# Shaping a minibinder for an SCP domain-containing protein

The target is an SCP domain-containing protein from Euteleostomi, or possibly one domain of it. Its binding site spans strands, helices and the surrounding loops.

Target sequence: MTACVQLVLAATLWMMPGGINAYRSRRKPAISPREMNALLDYHNRVRSQVFPPAANMEYMLWDEELAKSADSWASRCVWDHSPTQAMKYVGQNLSVTSGRYQSITDLVRSWNDERHHFSYPNRCSGSVCSHYTQMVWASTSRVGCAVRKCSNMDVFGSTWREATLLVCNYLIKGNWVGEAPYKTGRPCSVCPPSYGGSCWRNQCTLNKKPRRL

Starting minibinder, 67 residues: MEIDLRARVDRVAARYGPRARIRVRFSRDPNRAYVEFEFEDPDGRRREMGVSLLRLPDGSFLVDLSQ

A model of the two together, with the target as the first chain:
Amino acid sequence: MTACVQLVLAATLWMMPGGINAYRSRRKPAISPREMNALLDYHNRVRSQVFPPAANMEYMLWDEELAKSADSWASRCVWDHSPTQAMKYVGQNLSVTSGRYQSITDLVRSWNDERHHFSYPNRCSGSVCSHYTQMVWASTSRVGCAVRKCSNMDVFGSTWREATLLVCNYLIKGNWVGEAPYKTGRPCSVCPPSYGGSCWRNQCTLNKKPRRL
Amino acid sequence: MEIDLRARVDRVAARYGPRARIRVRFSRDPNRAYVEFEFEDPDGRRREMGVSLLRLPDGSFLVDLSQ
Repeated sequence: MTACVQLVLAATLWMMPGGINAYRSRRKPAISPREMNALLDYHNRVRSQVFPPAANMEYMLWDEELAKSADSWASRCVWDHSPTQAMKYVGQNLSVTSGRYQSITDLVRSWNDERHHFSYPNRCSGSVCSHYTQMVWASTSRVGCAVRKCSNMDVFGSTWREATLLVCNYLIKGNWVGEAPYKTGRPCSVCPPSYGGSCWRNQCTLNKKPRRL
Repeated sequence: MEIDLRARVDRVAARYGPRARIRVRFSRDPNRAYVEFEFEDPDGRRREMGVSLLRLPDGSFLVDLSQ
């Protein structure tokens, strides 16, 4: 992996039709811009509508590095979380199905449906609520996701001929035992000081409007 | 039906049990099971994660995992 490899990479930037994209692995994002916006909008809608109302809910932004990491993990088609070393500050939700689904938001809905078993500040009755609580964790301001269709995926010892795997990474991770996912109160009334007092759809924002679709 | 879900729950528990405190829960719905974990992060704080298993009407599965 010597000077020859480096020369090839440098040369392809300037000499190949289509530029750098033609030689490097030209992979479209694991999710389309429409899917990205649908996932992001889904999260922010859920965060805007939590009950009881949140006083410190931060508006969630898409993070391209989180999405790249999610895609790298999803591409392995392995039922497991990313290694702990790579996830020091990052939370992760996964969904895998062997069934049919119509849209990427159908997968995220299963996480949000846990809200029916959640009682603020931190009680979860008869279920798992940690997918929901990560989605609505106030200080988790970044998300990035990827989806992958997998063949012959091993899921807890069963081989699924076809499976759809969604991976979402969250920064900064939540789900700390004994902590509430957010503070209750009038929306945007106790935003972190780093926000300049801006509020958008019941959520703390920086001084600019959130990025448009 | 229940036996298949229990086998899957057992594999989840074996995967994460050495690293976490585990609570296994079965729903009254025979198509649902849950595994709740608490584990210690490297900085000494505890986090909650979980697995939700659902058998769909067509016999397929949806499985959610959080960390």

Every structure and binding outcome here is a prediction, with no experimental measurement behind it. Each mutant is made from, and compared with, the best design so far, called the parent sequence. Residues numbered up to 67 below are the binder's, and all higher numbers are the target's.

## 1. p.Arg47Asp and p.Gln67Asn

Arg47, on strand 3, lies against target Lys173 and Trp176 and hydrogen-bonds to the Gly174 backbone. Gln67, ending strand 4, hydrogen-bonds to target His81. Should we expect these substitutions to leave binding intact, or change it?

Predicted binding changes for the worse, and the parent sequence stays. Asp47 forms a salt bridge with Lys173, but binder Asp41 loses its own, and the Gly174 and His81 hydrogen bonds disappear. Either substitution could be responsible.

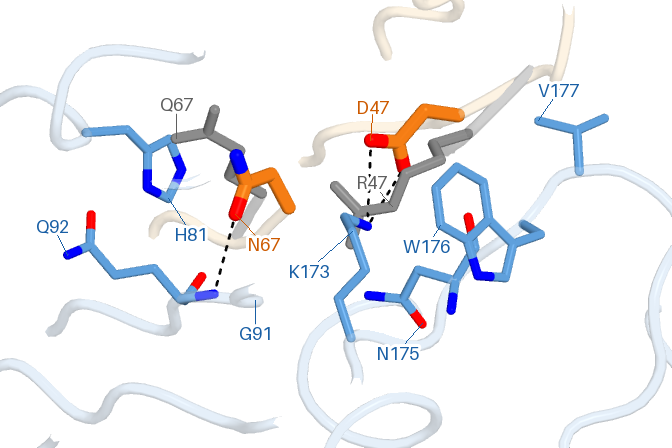
Substitutions p.Arg47Asp and p.Gln67Asn with target His81, Lys173 and Trp176; old side chains are gray, new ones orange and target residues blue. Only one of the repeated predictions is pictured each time, with dashes for its possible hydrogen bonds; the description keeps to bonds found in a majority of the models.

## 2. p.Asp64Asn

Asp64, on strand 4, hydrogen-bonds to target Ser95, Ser110 and Trp111, close to negatively charged Glu114. Where does this mutant stand relative to the parent sequence?

It comes out ahead in predicted binding and becomes the parent sequence. Asn64 keeps those hydrogen bonds with a neutral amide, which probably relieves repulsion from Glu114.

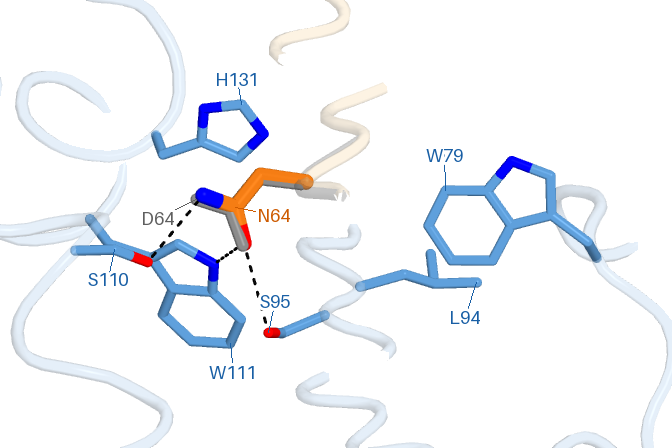
Substitution p.Asp64Asn among target Ser95, Ser110, Trp111 and His131.

## 3. p.Leu62Thr and p.Val63Ile

On strand 4, Leu62 touches target Thr97, while Val63 nestles against Trp79, Val96, Phe156 and Trp160. Do these substitutions impair binding?

No, predicted binding is about the same, and neither is kept. Thr62 hydrogen-bonds to Thr97, while Ile63 retains the aromatic contacts and the backbone pairing with Val96, which may explain the tolerance.

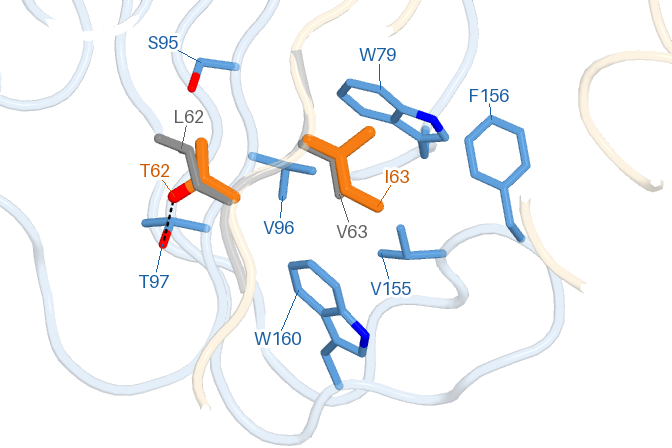
Substitutions p.Leu62Thr and p.Val63Ile beside target Trp79, Thr97, Phe156 and Trp160.

## 4. p.Gln67Tyr

The terminal Gln67 rests on target His81 and pairs with the Gln92 backbone. Is tyrosine likely to preserve binding, or alter it?

It alters predicted binding for the better and is carried forward. Tyr67 keeps those contacts, reaches target Thr84 and Met87, and hydrogen-bonds to Thr84. The ring's wider coverage seems to outweigh a lost hydrogen bond between binder Gly50 and target Ser130.

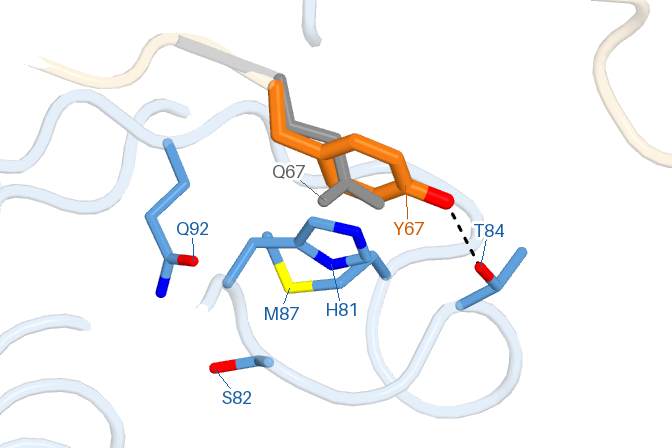
Substitution p.Gln67Tyr near target His81, Thr84, Met87 and Gln92.

## 5. p.Tyr34Arg and p.Ser52Val

Tyr34, on strand 2, leans on target Ser127 and Val128. Ser52, on strand 3, only grazes Glu114 and His131. How does this mutant compare with the parent sequence?

It falls behind in predicted binding and is dropped. Arg34 adds a hydrogen bond to the target's Gly126 backbone and Val52 meets Val128, while binder Arg25 loses touch with Gly126. These contacts do not clearly explain the decline or single out either substitution.

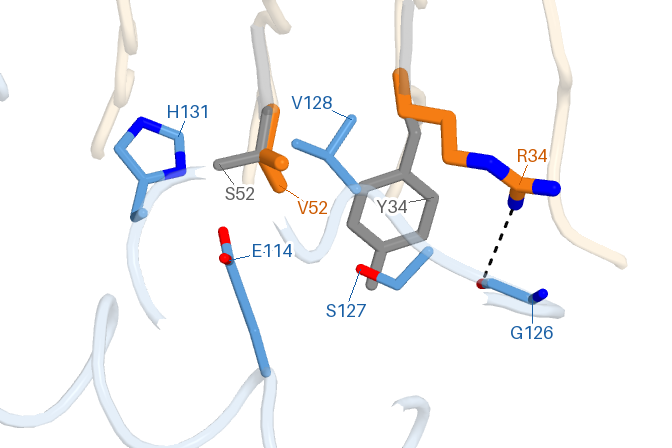
Substitutions p.Tyr34Arg and p.Ser52Val beside target Gly126, Ser127 and Val128.

## 6. p.Tyr67Glu

Tyr67 covers target His81, Thr84 and Met87. Does glutamate here impair binding?

Yes, predicted binding suffers, so tyrosine stays. Glu67 holds only the backbone pairing with target Gln92. A shorter, charged side chain is probably a poor replacement for the ring on this patch.

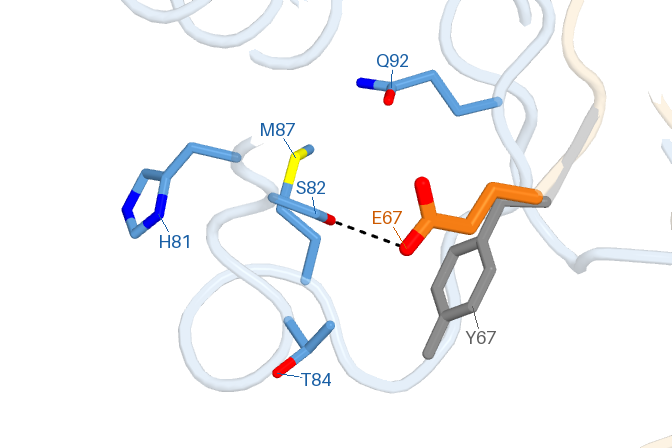
Substitution p.Tyr67Glu near target His81, Thr84, Met87 and Gln92.

## 7. p.Gly50Ser

Gly50, on strand 3, makes only glancing contact with target Val128, Ser130 and His131. Should we expect serine to leave binding intact, or change it?

Computed binding changes for the worse, and glycine stays. Ser50 touches Val128 and hydrogen-bonds to Ser130, but binder Asp41 loses target Lys173 and Trp176, and binder Arg25 loses Gly126. Even a small side chain here may nudge the binder's sheet away from other partners.

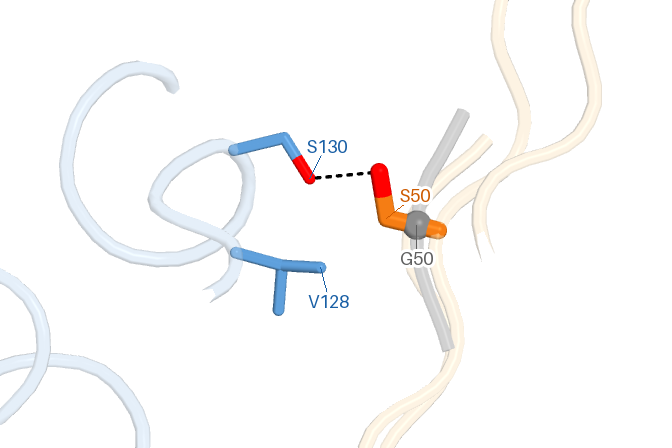
Substitution p.Gly50Ser beside target Val128 and Ser130.

## 8. p.Gly50Ser and p.Leu65Trp

Gly50 sits near target Ser130, and Leu65, on strand 4, fits against Trp79, Asp80, His81 and Leu94. Where does this mutant stand against the parent sequence?

It lands far behind in predicted binding and is discarded. Trp65 adds a hydrogen bond to His81, but the binder shifts on the target, and its Arg25 and Asp41 contacts are again lost. Serine alone is already unfavorable, and a bulky ring may be hard to accommodate alongside it.

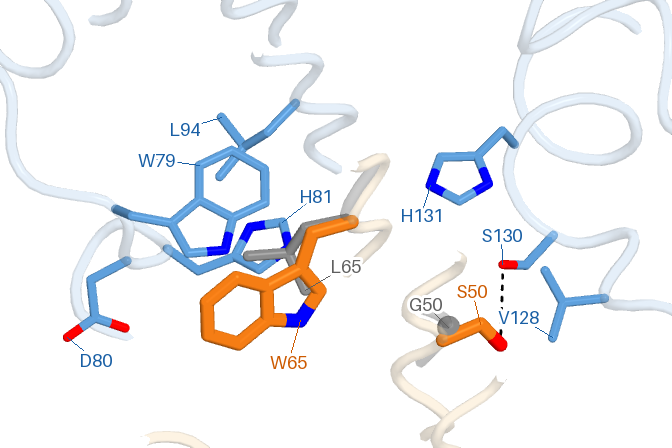
Substitutions p.Gly50Ser and p.Leu65Trp with target Trp79, His81, Leu94 and Ser130.

## 9. p.Leu65Met

Leu65 occupies the patch formed by target Trp79, Asp80, His81 and Leu94. Does methionine weaken binding?

No, modelled binding is essentially intact, and the parent sequence is retained. Met65 reaches the same partners, suggesting that a flexible hydrophobic side chain of similar size does the same job.

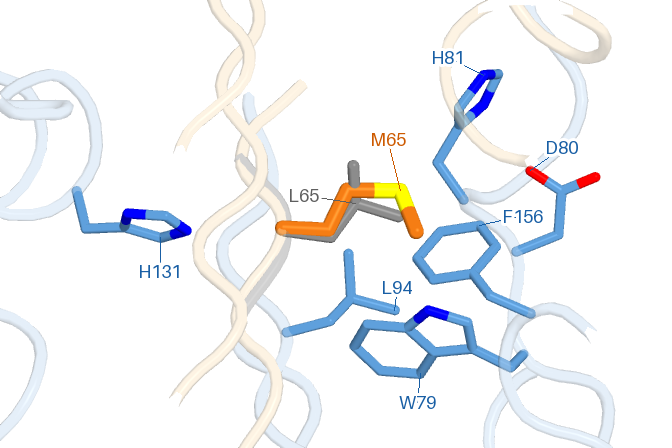
Substitution p.Leu65Met among target Trp79, Asp80, His81 and Leu94.

## 10. p.Asn64Asp

Asn64 hydrogen-bonds to target Ser95, Ser110 and Trp111 and lies against His131. Will restoring aspartate preserve binding, or change it?

It changes predicted binding for the worse, so asparagine stays. Asp64 has the same partners, which points to charge as the likely cost, as in mutant 2. A carboxylate is harder to strip of water than an amide.

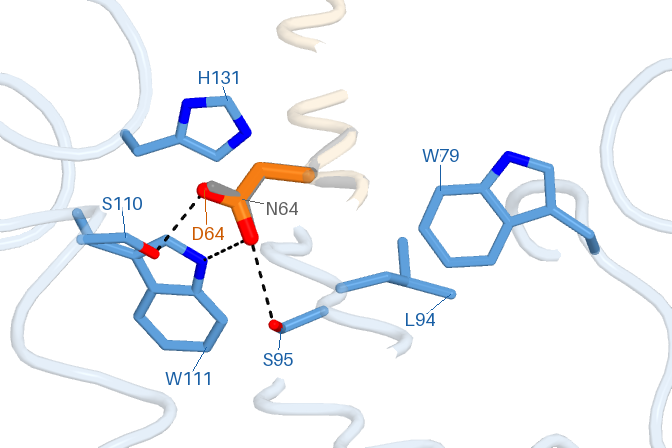
Substitution p.Asn64Asp among target Ser95, Ser110, Trp111 and His131.

## 11. p.Met49Arg

Met49, on strand 3, just brushes target His81 and Ser130. Where does the arginine mutant rank against the parent sequence?

It ranks behind in predicted binding and is set aside. Arg49 only skims Ser130, and the contacts offer no clear explanation.

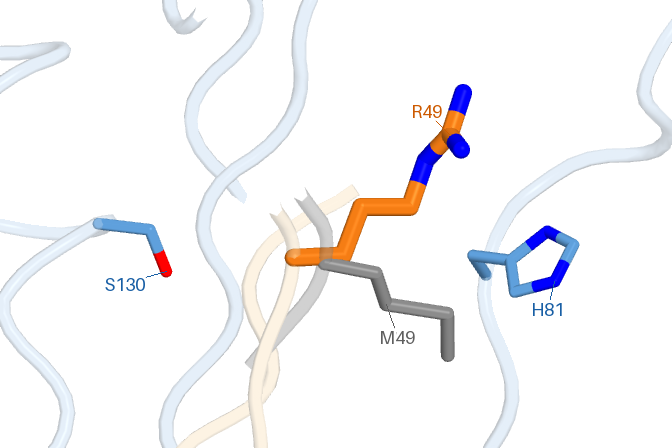
Substitution p.Met49Arg near target His81 and Ser130.

## 12. p.Arg8Val and p.Leu65Trp

Arg8, on helix 1, hydrogen-bonds to target Ser158, while Leu65 touches Trp79, Asp80, His81 and Leu94. Does this pair impair binding?

No, it improves predicted binding, and both substitutions are carried forward. Val8 and Trp65 each reach target Phe156. Binder Arg11 and Arg15 gain hydrogen bonds to the Trp79 and His81 backbones, although Tyr67 loses its bond to Thr84.

Better hydrophobic coverage of Phe156 is a plausible reason, but neither substitution is tested alone. The contrast with mutant 8 suggests that the fit of Trp65 depends on what accompanies it.

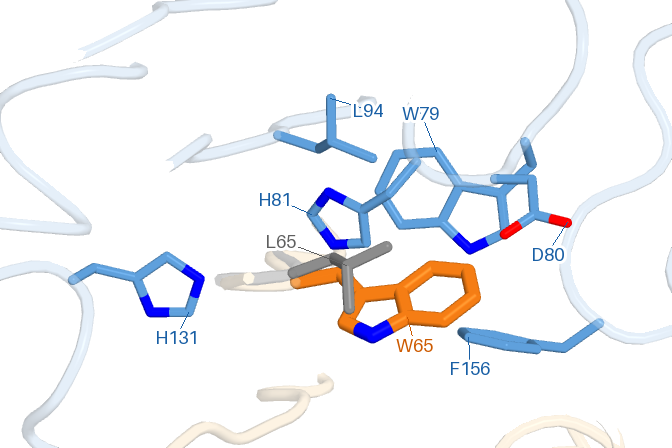
Substitution p.Leu65Trp among target Trp79, His81, Leu94 and Phe156.

## 13. p.Gly50Trp and p.Ser66Ile

The Gly50 backbone now hydrogen-bonds to target Ser130. So does the side chain of Ser66, on strand 4, whose backbone bonds to His81 and His131. Should we expect binding to hold steady, or change?

Predicted binding becomes far worse, and neither substitution is kept. Trp50 contacts target Val128 and Ser130, and Ile66 reaches Asn93 and Gln134, but binder positions 65 and 66 lose their backbone bonds to His81. Bulk at either substituted position may distort a close fit.

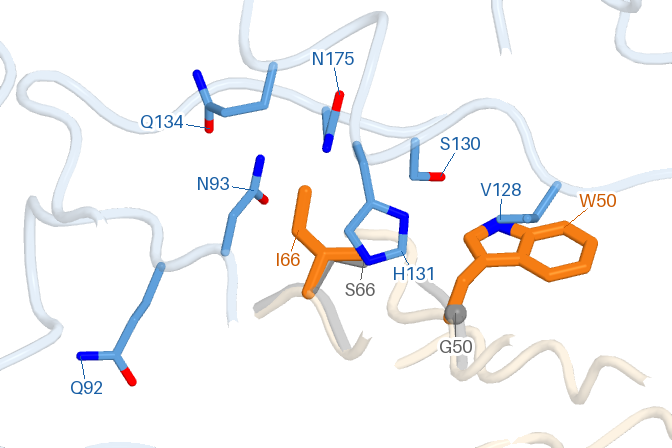
Substitutions p.Gly50Trp and p.Ser66Ile with target Asn93, Val128, Ser130 and Gln134.

## 14. p.Asp41Tyr and p.Leu62Thr

Asp41, on strand 2, forms a salt bridge with target Lys173 and touches Trp176. Leu62 now meets Thr97, Leu107 and Ser110. Where does this mutant stand relative to the parent sequence?

It is about level in predicted binding and is not adopted. Tyr41 hydrogen-bonds to Lys173 and still touches Trp176, while Thr62 hydrogen-bonds to Thr97. These bonds may offset the lost salt bridge and packing.

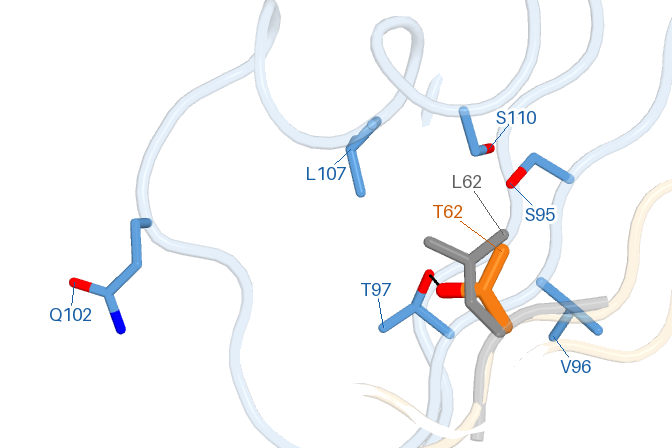
Substitution p.Leu62Thr near target Thr97, Leu107 and Ser110.

## 15. p.Met49Gly and p.Tyr67Gln

Met49 scarcely reaches target Ser130, and Tyr67 rests on His81 and Met87. Do these smaller residues impair binding?

No, predicted binding improves, and this mutant becomes the parent sequence. Gly49 remains peripheral, and Gln67 keeps His81 and the Gln92 backbone pairing but gives up Met87. Binder Arg47 and Glu48 gain contacts with target Asn175 and Val177, respectively.

Glycine may let strand 3 settle against that loop, and tyrosine may matter less with its Thr84 bond already gone. The two effects cannot be separated here.

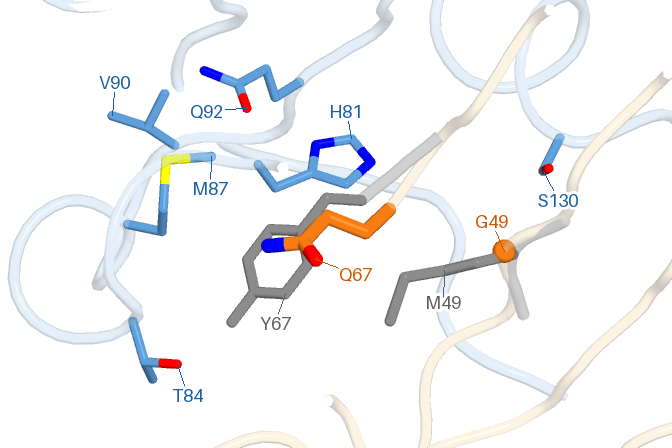
Substitutions p.Met49Gly and p.Tyr67Gln with target His81, Met87, Gln92 and Ser130.

## 16. p.Leu62His

Leu62 lies across target Thr97, Leu107 and Ser110. Is histidine likely to leave binding intact, or change it?

It leaves computed binding roughly intact, and leucine stays. His62 still touches Thr97 and Leu107 and hydrogen-bonds to Ser95 and Ser110. This mixed surface seems to accept either polar or hydrophobic partners.

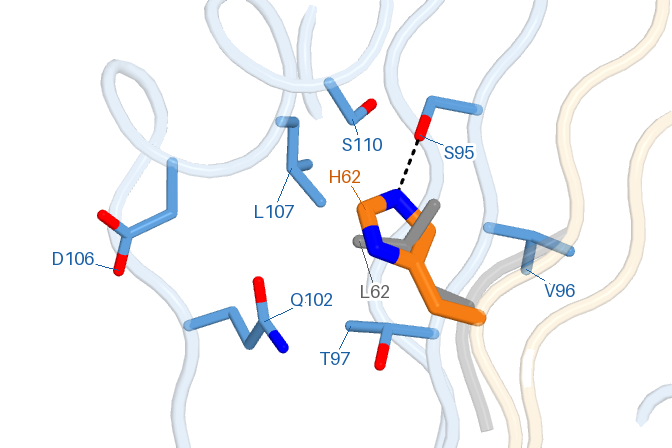
Substitution p.Leu62His among target Ser95, Thr97, Leu107 and Ser110.

## 17. p.Phe61Tyr and p.Asn64Ser

On strand 4, Phe61 leans on target Trp160, and Asn64 hydrogen-bonds to Ser95, Ser110 and Trp111. How does this mutant compare with the parent sequence?

They are about level in predicted binding, so the parent sequence stays. Tyr61 preserves the ring contact, while Ser64 keeps only the Ser95 bond and contact with His131. Neutrality at position 64 may matter more than a full hydrogen-bond network, though Tyr61 could be masking a loss.

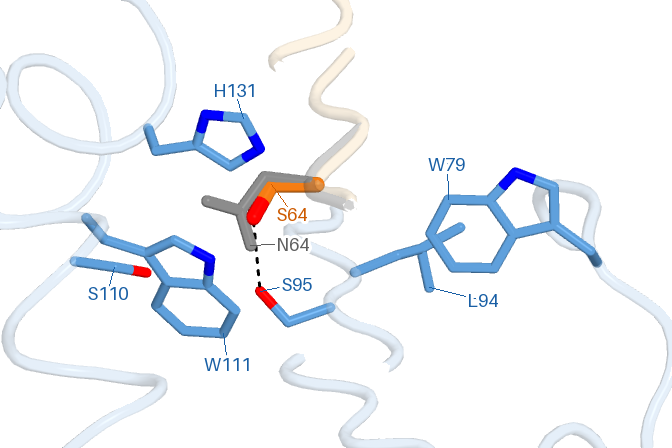
Substitution p.Asn64Ser among target Ser95, Ser110, Trp111 and His131.

## 18. p.Asp43Met

Asp43, in the loop between strands 2 and 3, hardly meets target Trp176. Does methionine impair binding?

No, predicted binding is about the same, and the substitution is not kept. Met43 settles against Trp176, but this contact apparently adds little.

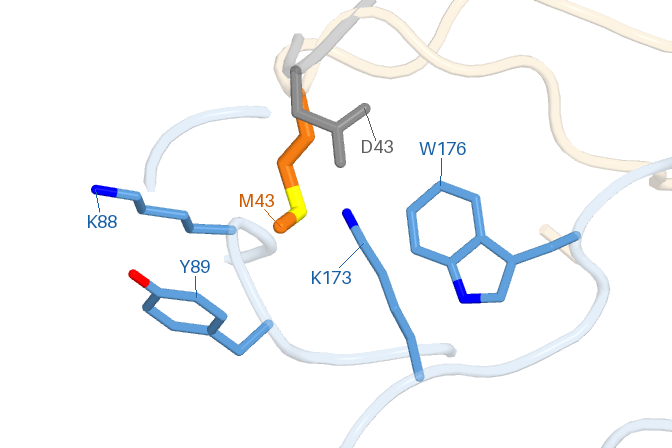
Substitution p.Asp43Met near target Lys88, Tyr89, Lys173 and Trp176.

## What this target wants from a binder

The best design overall is mutant 15, predicted to bind far better than the start. It carries p.Arg8Val, p.Met49Gly, p.Asp64Asn and p.Leu65Trp, with position 67 back at glutamine.

Final sequence: MEIDLRAVVDRVAARYGPRARIRVRFSRDPNRAYVEFEFEDPDGRRREGGVSLLRLPDGSFLVNWSQ

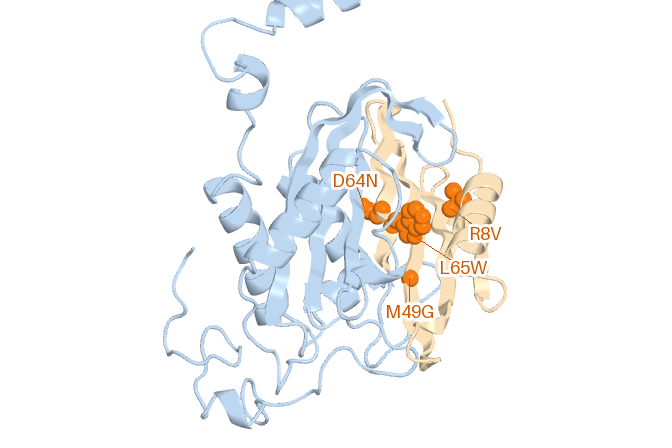
The whole final complex, with the target pale blue, the binder pale orange and side chains that differ from the start as orange spheres.

In this confidently predicted interface, binder strand 4 pairs its backbone with target Gln92, Leu94, Val96 and Ser98, while strand 3 pairs with Asn175 and Val177. On that framework, the predictions favor hydrophobic side chains against target Trp79, Phe156 and Trp160: an aromatic ring at binder position 61, valine or isoleucine at 63, and tryptophan at 65 together with valine at 8. They also favor a neutral polar residue at 64, with asparagine best supported, and glycine at 50.

At position 67, tyrosine is favored where it reaches target Thr84, while glutamine serves well alongside Gly49. Positions 41, 43 and 62 appear tolerant of the substitutions tried.

The predictions disfavor aspartate at 64, glutamate at 67, arginine at 49 and added bulk near target Ser130, whether as serine at 50 or as tryptophan at 50 with isoleucine at 66. Overall, they favor weighing each new contact against what it disturbs elsewhere.